# Recognizing a charged helical surface on a Bacillales depolymerase

How does a small protein grip a surface where acidic, basic and nonpolar side chains lie side by side? Covering nonpolar groups is generally favorable, but nearby polar groups need new partners if they lose their water. This site on poly(3-hydroxyalkanoate) depolymerase from Bacillales poses that problem to an 80-residue minibinder.

The target sequence, possibly one domain of the protein: MNRQEITAVIIKNLYEIVPELEGRELRPEDRLSDLGLNSIDRADLISMVMEDLSLLQNQRSQFVGMSSIGELADGFLGKL

The starting binder: SEEDVRKIREAIRKAKEVREEIMKMSSPEEIKEKIEEFLEYLEEVREEVSPEYRKDVEFVKAFALEEFLKILNEVIKELQ

Predicted starting complex, target first:
């Protein structure tokens, strides 16, 4: 998968967590907290994306410091 | 295993439920009690998962506590 495909997976799951975002243009530089996610929502997003990407589920801690869509996409890209 | 992954996802859902409950509370003592109950639940999850998934339980704990303590601090400040 490439960065664009991973970004699309992240955005799909963001809409599931914060449905109010549908119709809004989401960009890699958007910070998750500015999109309305609390810290539990970030944990949920990381877990949901890892499931969609079929990644080893015991490595969630590696994404703790990532705060934007682009940072998460880059982090997931490096794990594939 | 898939069972361990399901237990971690369930712990995240439980954290969301606890967050919604404490958002409705106005007593720091009630909120602290609810947080303690959740931490006891997480210790049970930690004992149930395979050792390689215990870092994931710590991941959920860290993210949930970040949000819960933020709420607790906001309630304490309102009592001043």
């Amino acid at each position: 998968m490439n960065r664009q495909e991973i970004t699309a997976v992240i955005i799909k799951n963001l809409y599931e967590i914060v449905p109010e975002l549908e119709g809004r243009e989401l960009r890699p530089e958007d910070r998750l907290s500015d999109l309305g996610l609390n810290s539990i929502d970030r944990a949920d997003l990381i877990s949901m994306v890892m499931e969609d990407l079929s990644l080893l589920q015991n490595q969630r801690s590696q994404f703790v410091g990532m705060s934007s869509i682009g940072e998460l996409a880059d982090g997931f890209l490096g794990k594939l | 295993s898939e069972e361990d992954v399901r237990k971690i996802r369930e712990a995240i859902r439980k954290a969301k439920e606890v967050r919604e409950e404490i958002m409705k509370m106005s007593s720091p003592e009630e909120i602290k009690e609810k947080i303690e109950e959740f931490l006891e639940y997480l210790e049970e999850v930690r004992e149930e998962v395979s050792p390689e998934y215990r870092k994931d339980v710590e991941f959920v704990k860290a993210f949930a506590l970040e949000e819960f303590l933020k709420i607790l601090n906001e309630v304490i400040k309102e009592l001043q």

All structures and binding effects here are model predictions, and experiments might show something different.

The binder meets the target with helices 1 and 3. On helix 1, V5 touches target Q57, I8 target R60 and I12 target D44, while R9 and K16 form salt bridges with target E51 and D44. On helix 3, D56 and E66 pair with target R60 and R42, and F59 and F63 lie over target A43 and V64. Binder A15, R19, E67 and F68 gather around target I40.

Each round makes one or more replacements in the parent, the best binder so far, and is judged against it.

## The aromatic face of helix 3

Round 1 makes F63→Q, and predicted affinity increases. The phenylalanine lies against target S39, R42, A43 and V64. Glutamine keeps only S39 and A43, along with the backbone hydrogen bond to S39. Elsewhere, binder D56 gains a hydrogen bond to the backbone of target R60, and binder F59 leaves target I46. An amide may suit this partly polar spot, or the helix may settle differently. Q63 is carried forward.

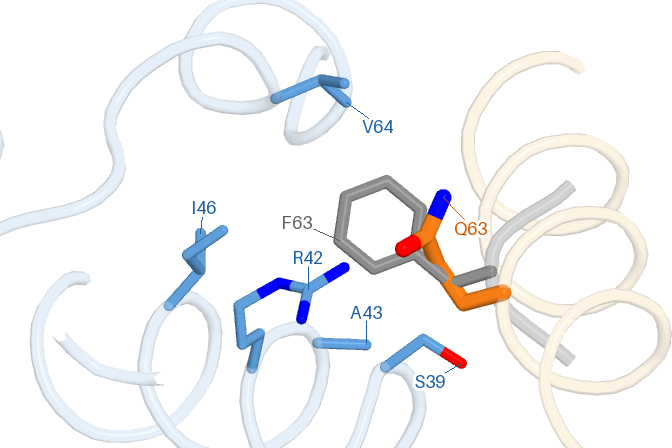
F63→Q, with the old side chain in gray, the new one in orange, and target S39, R42, A43, I46 and V64 in blue. Dashes in these pictures mark polar contacts in a single prediction; the discussion ignores those that don't recur across predictions.

Round 2 tries F68→I, which leaves predicted affinity about the same. Isoleucine gives up the ring's contact with target I40, while helix 1 picks up contacts with target L56 and M48. Gains and losses may cancel, and the parent keeps F68.

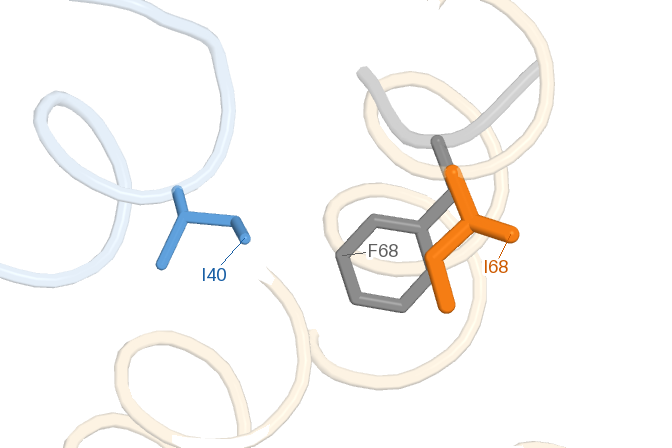
F68→I beside target I40.

In round 3, F59→L is expected to make little difference. Leucine still reaches target R60, S61 and V64 but lets go of A43, which binder I12 now touches. A smaller nonpolar side chain apparently does much of the ring's work. F59 stays.

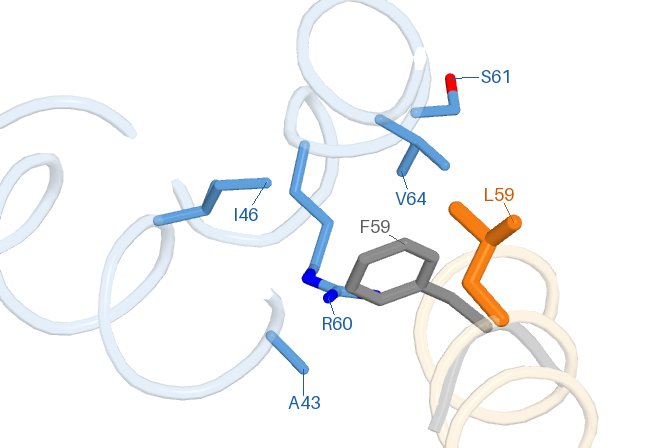
F59→L with target A43, I46, R60, S61 and V64.

## Along the target's loops and the helix between them

Round 4 combines I12→A + E52→Y, and predicted affinity decreases sharply. In the parent, I12 rests on target D44 and E52 makes a backbone hydrogen bond to target N58. The variant cannot be placed reliably on the target, so there are no new contacts to interpret. Lost packing at position 12 or added bulk at 52 could be responsible, and both replacements are dropped.

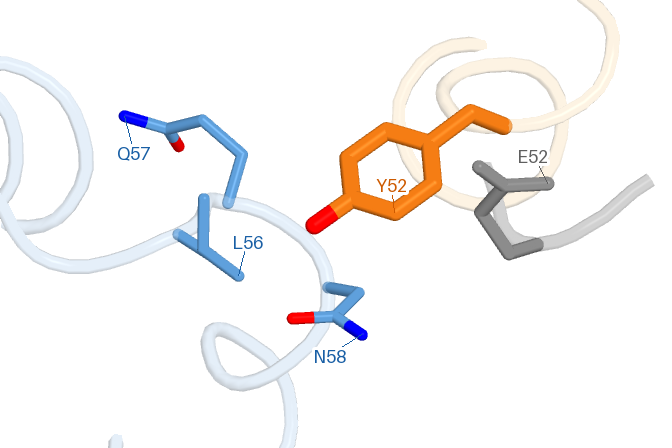
E52→Y near target L56, Q57 and N58.

Round 5 introduces Y53→W, which is expected to help. Tyrosine lies against target Q57 and N58, whereas tryptophan settles on target L56. Binder V5 also shifts from target Q57 to E51. The broad indole plausibly benefits from a nonpolar partner, and W53 joins the parent.

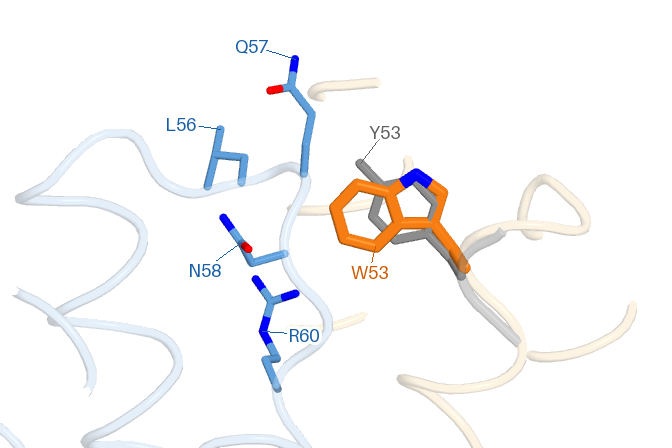
Y53→W with target L56, Q57, N58 and R60.

With R19→F in round 6, predicted affinity holds steady. Either side chain touches target I40, which suggests that arginine's hydrocarbon stem already supplies the packing that a ring could offer. R19 remains.

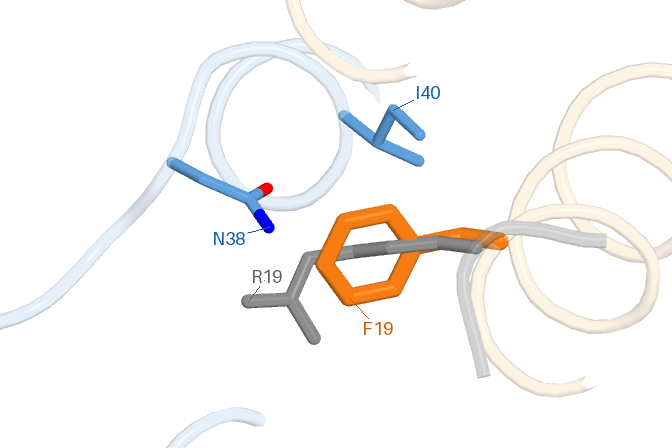
R19→F beside target N38 and I40.

Round 7 pairs V5→N + E52→S, and predicted affinity increases. Asparagine keeps valine's contact with target L56, loses that with E51 and adds a hydrogen bond to R60. Neither residue at binder position 52 has a persistent partner here. The new hydrogen bond is an attractive explanation, but removing the glutamate's charge may also matter, and the effects are not separated. Both replacements are carried forward.

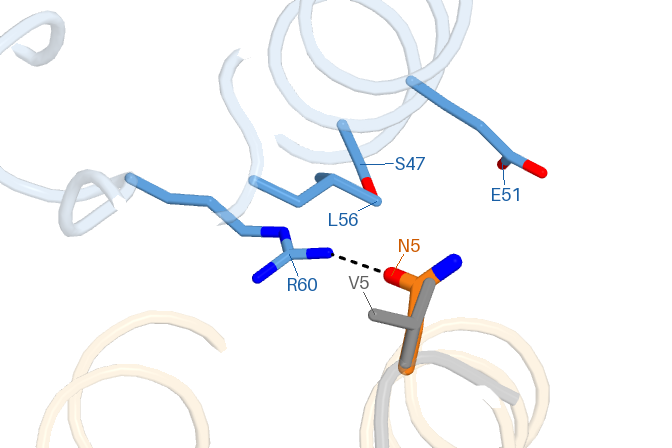
V5→N with target S47, E51, L56 and R60.

## The central patch and its margins

Round 8 makes A62→H, with no clear change in predicted affinity. Neither side chain engages the target steadily, although neighboring binder Q63 gains a hydrogen bond to the backbone of target S39. The parent retains A62.

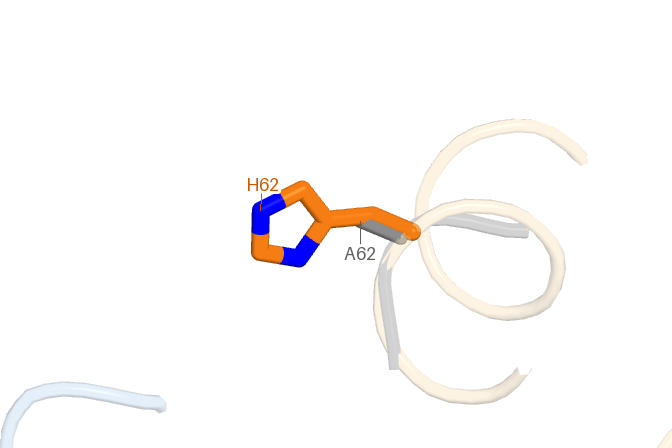
A62→H, with no target residue close enough to be drawn.

In round 9, I12→T + F59→Y is expected to hurt greatly. Threonine keeps target D44 and adds A43, while tyrosine keeps target A43, R60, S61 and V64 but loses I46. Such modest shifts hardly explain so large a decline. Each replacement puts a hydroxyl on a packed, nonpolar position, so the cost may lie in burying a polar group without a partner. Either could be at fault, and neither is kept.

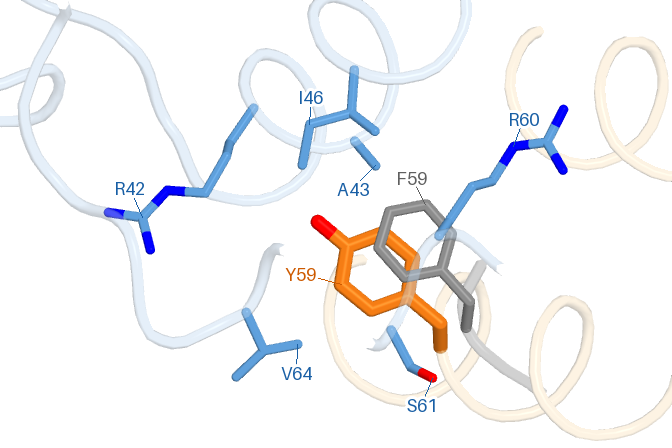
F59→Y among target R42, A43, I46, R60, S61 and V64.

Round 10 tests K70→S, and predicted affinity is essentially unchanged. Neither lysine nor serine has a lasting target contact, which fits the neutral result. K70 stays.

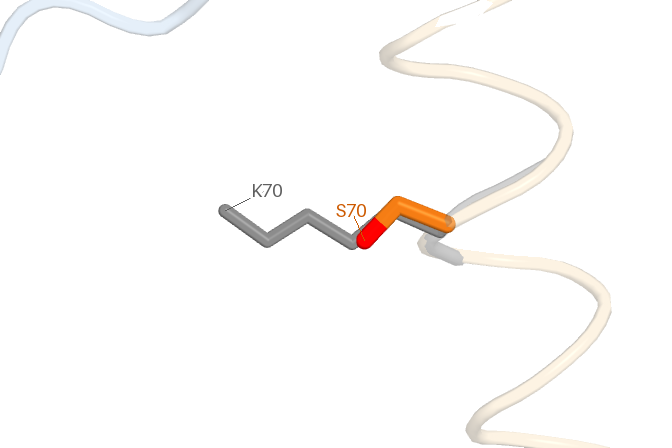
K70→S, with no target residue near enough to show.

## Helix 1 opposite target E51 and R60

Round 11 brings N5→E + S27→T, and predicted affinity decreases. Glutamate still touches target L56 and turns the hydrogen bond with R60 into a salt bridge. Binder position 27, in a loop, has no steady target contact in either form. A carboxylate costs more to dehydrate than an amide and may be repelled by nearby target E51, though an indirect effect of the loop replacement cannot be excluded. The parent stands.

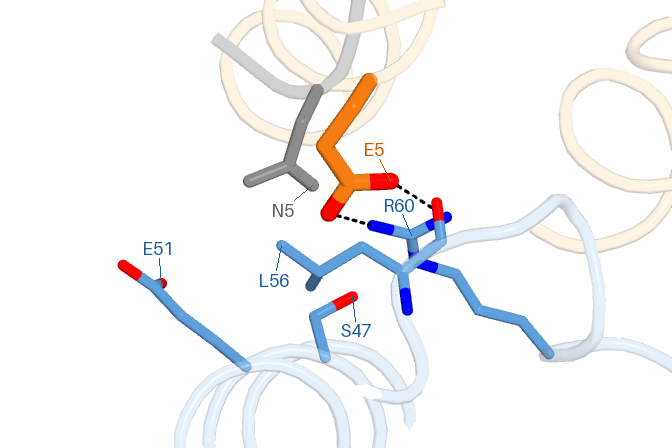
N5→E with target S47, E51, L56 and R60.

R9→K, in round 12, is expected to be neutral. Lysine preserves the salt bridge to target E51 and also lies against that residue. Either positive side chain seems adequate, and R9 is retained.

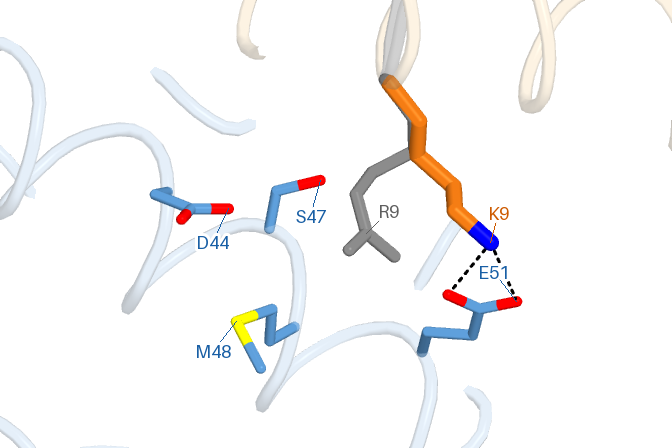
R9→K facing target D44, S47, M48 and E51.

## Helix 3 opposite target S39 and V64

Round 13 combines A62→H + Q63→F, and predicted affinity increases. Where alanine has no partner, histidine now touches target V64. Glutamine's backbone hydrogen bond to target S39 is lost, but phenylalanine extends the packing from A43 alone to S39, R42, I46 and V64 as well. Farther away, binder S52 gains a backbone hydrogen bond to target N58.

Histidine alone is neutral in round 8, and phenylalanine is less favored than glutamine in round 1. The two rings may therefore support each other around target V64, although the intervening replacements at binder positions 5, 52 and 53 could also alter the preference at 63. H62 and F63 both enter the parent.

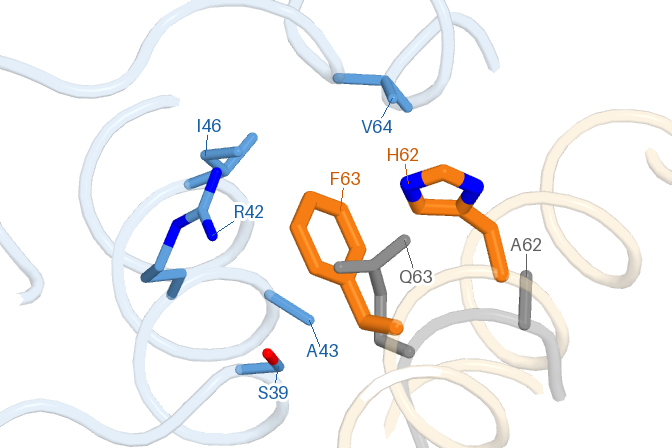
A62→H + Q63→F with target S39, R42, A43, I46 and V64.

Round 14 tries K55→S + H62→W, which is expected to hurt. Serine loses lysine's glancing contact with target S61, and tryptophan fails to hold target V64. Binder F59 also parts from target S61, and binder F63 from target I46. The indole may be too large for histidine's place, but the loss of lysine could contribute. The pair is discarded.

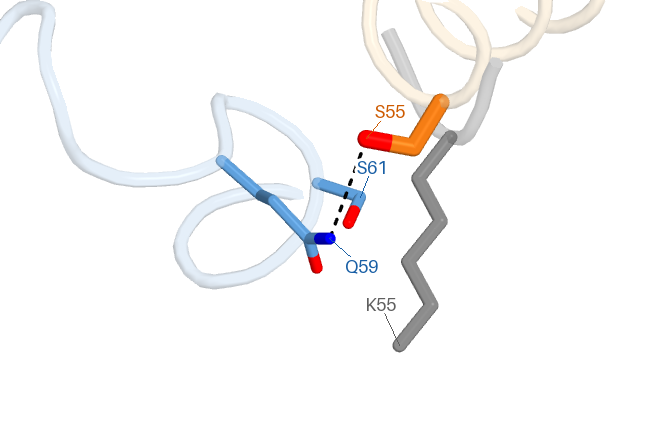
K55→S near target Q59 and S61.

With F63→A in round 15, predicted affinity decreases. Alanine makes a backbone hydrogen bond to target S39 but supplies none of the ring's packing, and binder H62 loses target V64 too. This single replacement supports the idea that F63 both covers the patch and helps position its neighbor. F63 stays.

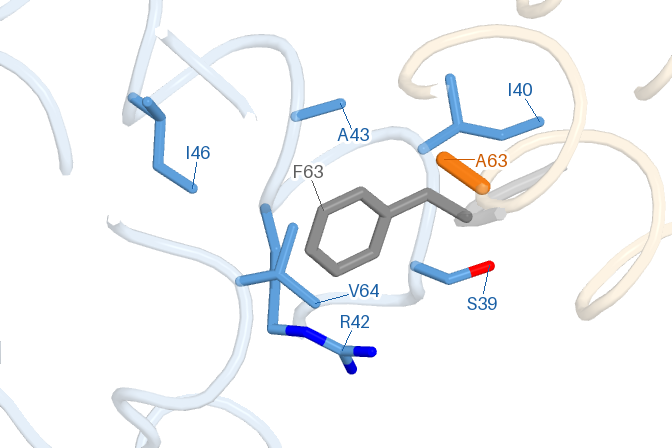
F63→A with target S39, I40, R42, A43, I46 and V64.

Round 16 makes H62→D, and this is expected to hurt. The contact with target V64 disappears, and the hydrogen bonds around target S39 rearrange. A short, charged side chain is probably a poor companion for valine. The parent keeps H62.

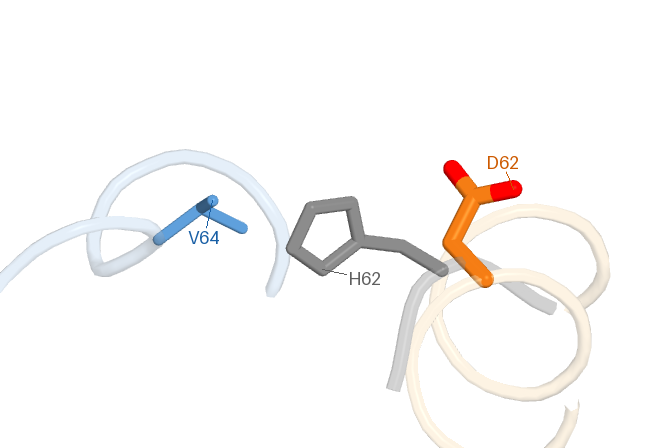
H62→D beside target V64.

## Outer positions and the surroundings of target R60

In round 17, E20→D + K70→S leaves predicted affinity about level. Neither position holds a target contact before or after, so little change is unsurprising. Neither replacement is adopted.

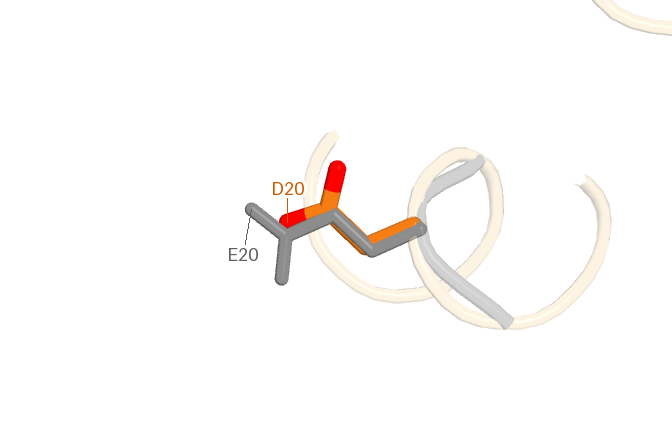
E20→D, with no target residue within drawing range.

Round 18 joins I8→T + F63→D, and predicted affinity decreases steeply. Threonine only grazes target R60, against which isoleucine rests. Aspartate keeps target S39 and A43 and gains a salt bridge to R42, but abandons I46 and V64. Binder F59 also loses target A43, I46 and R60. The new charge pair apparently cannot repay the lost packing, though each replacement's share is unknown. Both are rejected.

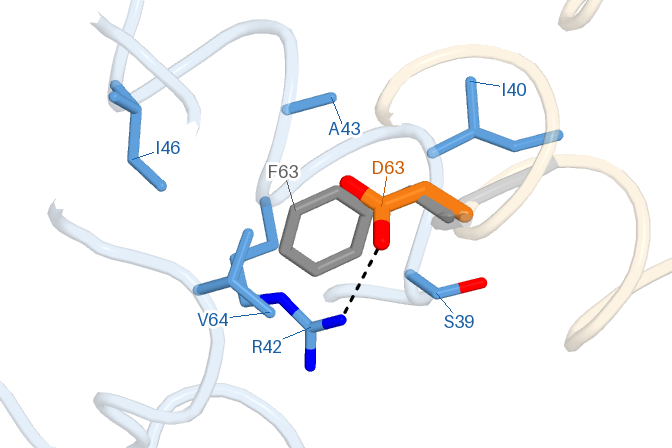
F63→D among target S39, I40, R42, A43, I46 and V64.

Round 19 tests S52→T, with no appreciable effect on predicted affinity. Both residues make the backbone hydrogen bond to target N58, which an extra methyl group need not disturb. S52 remains.

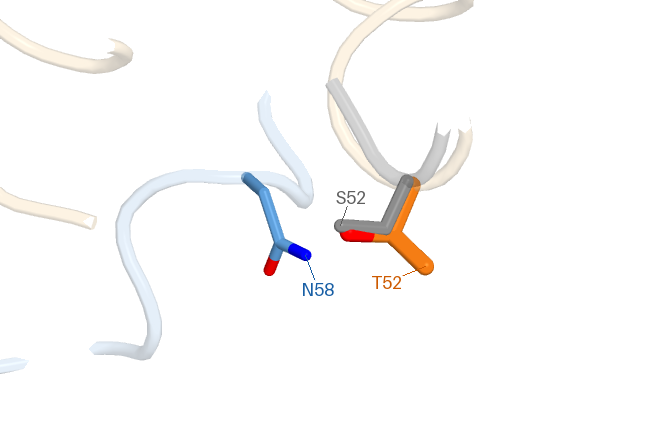
S52→T beside target N58.

## The interface as a whole

The best design overall is the one from round 13: SEEDNRKIREAIRKAKEVREEIMKMSSPEEIKEKIEEFLEYLEEVREEVSPSWRKDVEFVKHFALEEFLKILNEVIKELQ

It carries V5→N + E52→S + Y53→W + A62→H, with position 63 back at its original phenylalanine. Its predicted affinity is far greater than that of the starting binder, and its interface is modelled with confidence.

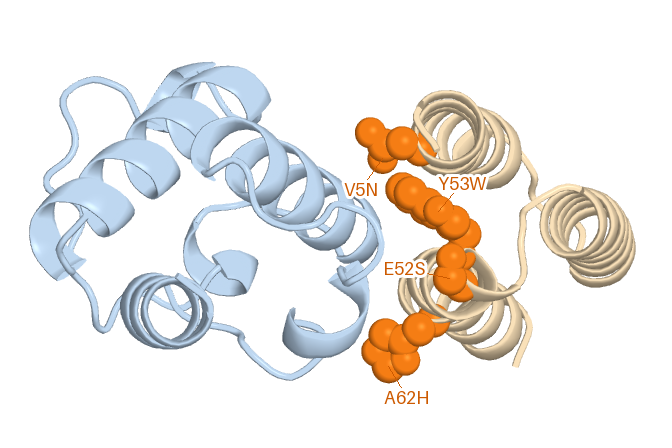
The final complex, with the target in pale blue, the binder in pale orange and the side chains that differ from the start as orange spheres.

The predictions favor a nonpolar center on helix 3. Binder F59 and F63 cover target A43, I46 and V64, with H62 alongside on V64. Leucine is tolerated at 59. Positions 62 and 63 are best chosen together: glutamine is preferred at 63 in the starting background, but phenylalanine in the later one with H62. Tryptophan is favored at 53, although in the final model it lies against target Q57 and N58, so its advantage may not depend on reaching L56.

Around this center, the favored design keeps binder I8 and I12 against target R60 and D44, and surrounds target I40 with binder A15, R19, E67 and F68. It sets positive side chains at 9 and 16 opposite target E51 and D44, and negative ones at 56 and 66 opposite target R60 and R42. A neutral amide at 5 is favored together with serine or threonine at 52, while the replacements tried at 19, 20, 68 and 70 matter little.

The predictions argue against alanine at 63, aspartate at 62, and assuming that an added salt bridge brings a gain. Above all, they favor keeping bulky, nonpolar side chains at binder positions 8, 12, 59 and 63, since each of the largest losses comes from a pair of replacements that makes at least one of these smaller or more polar.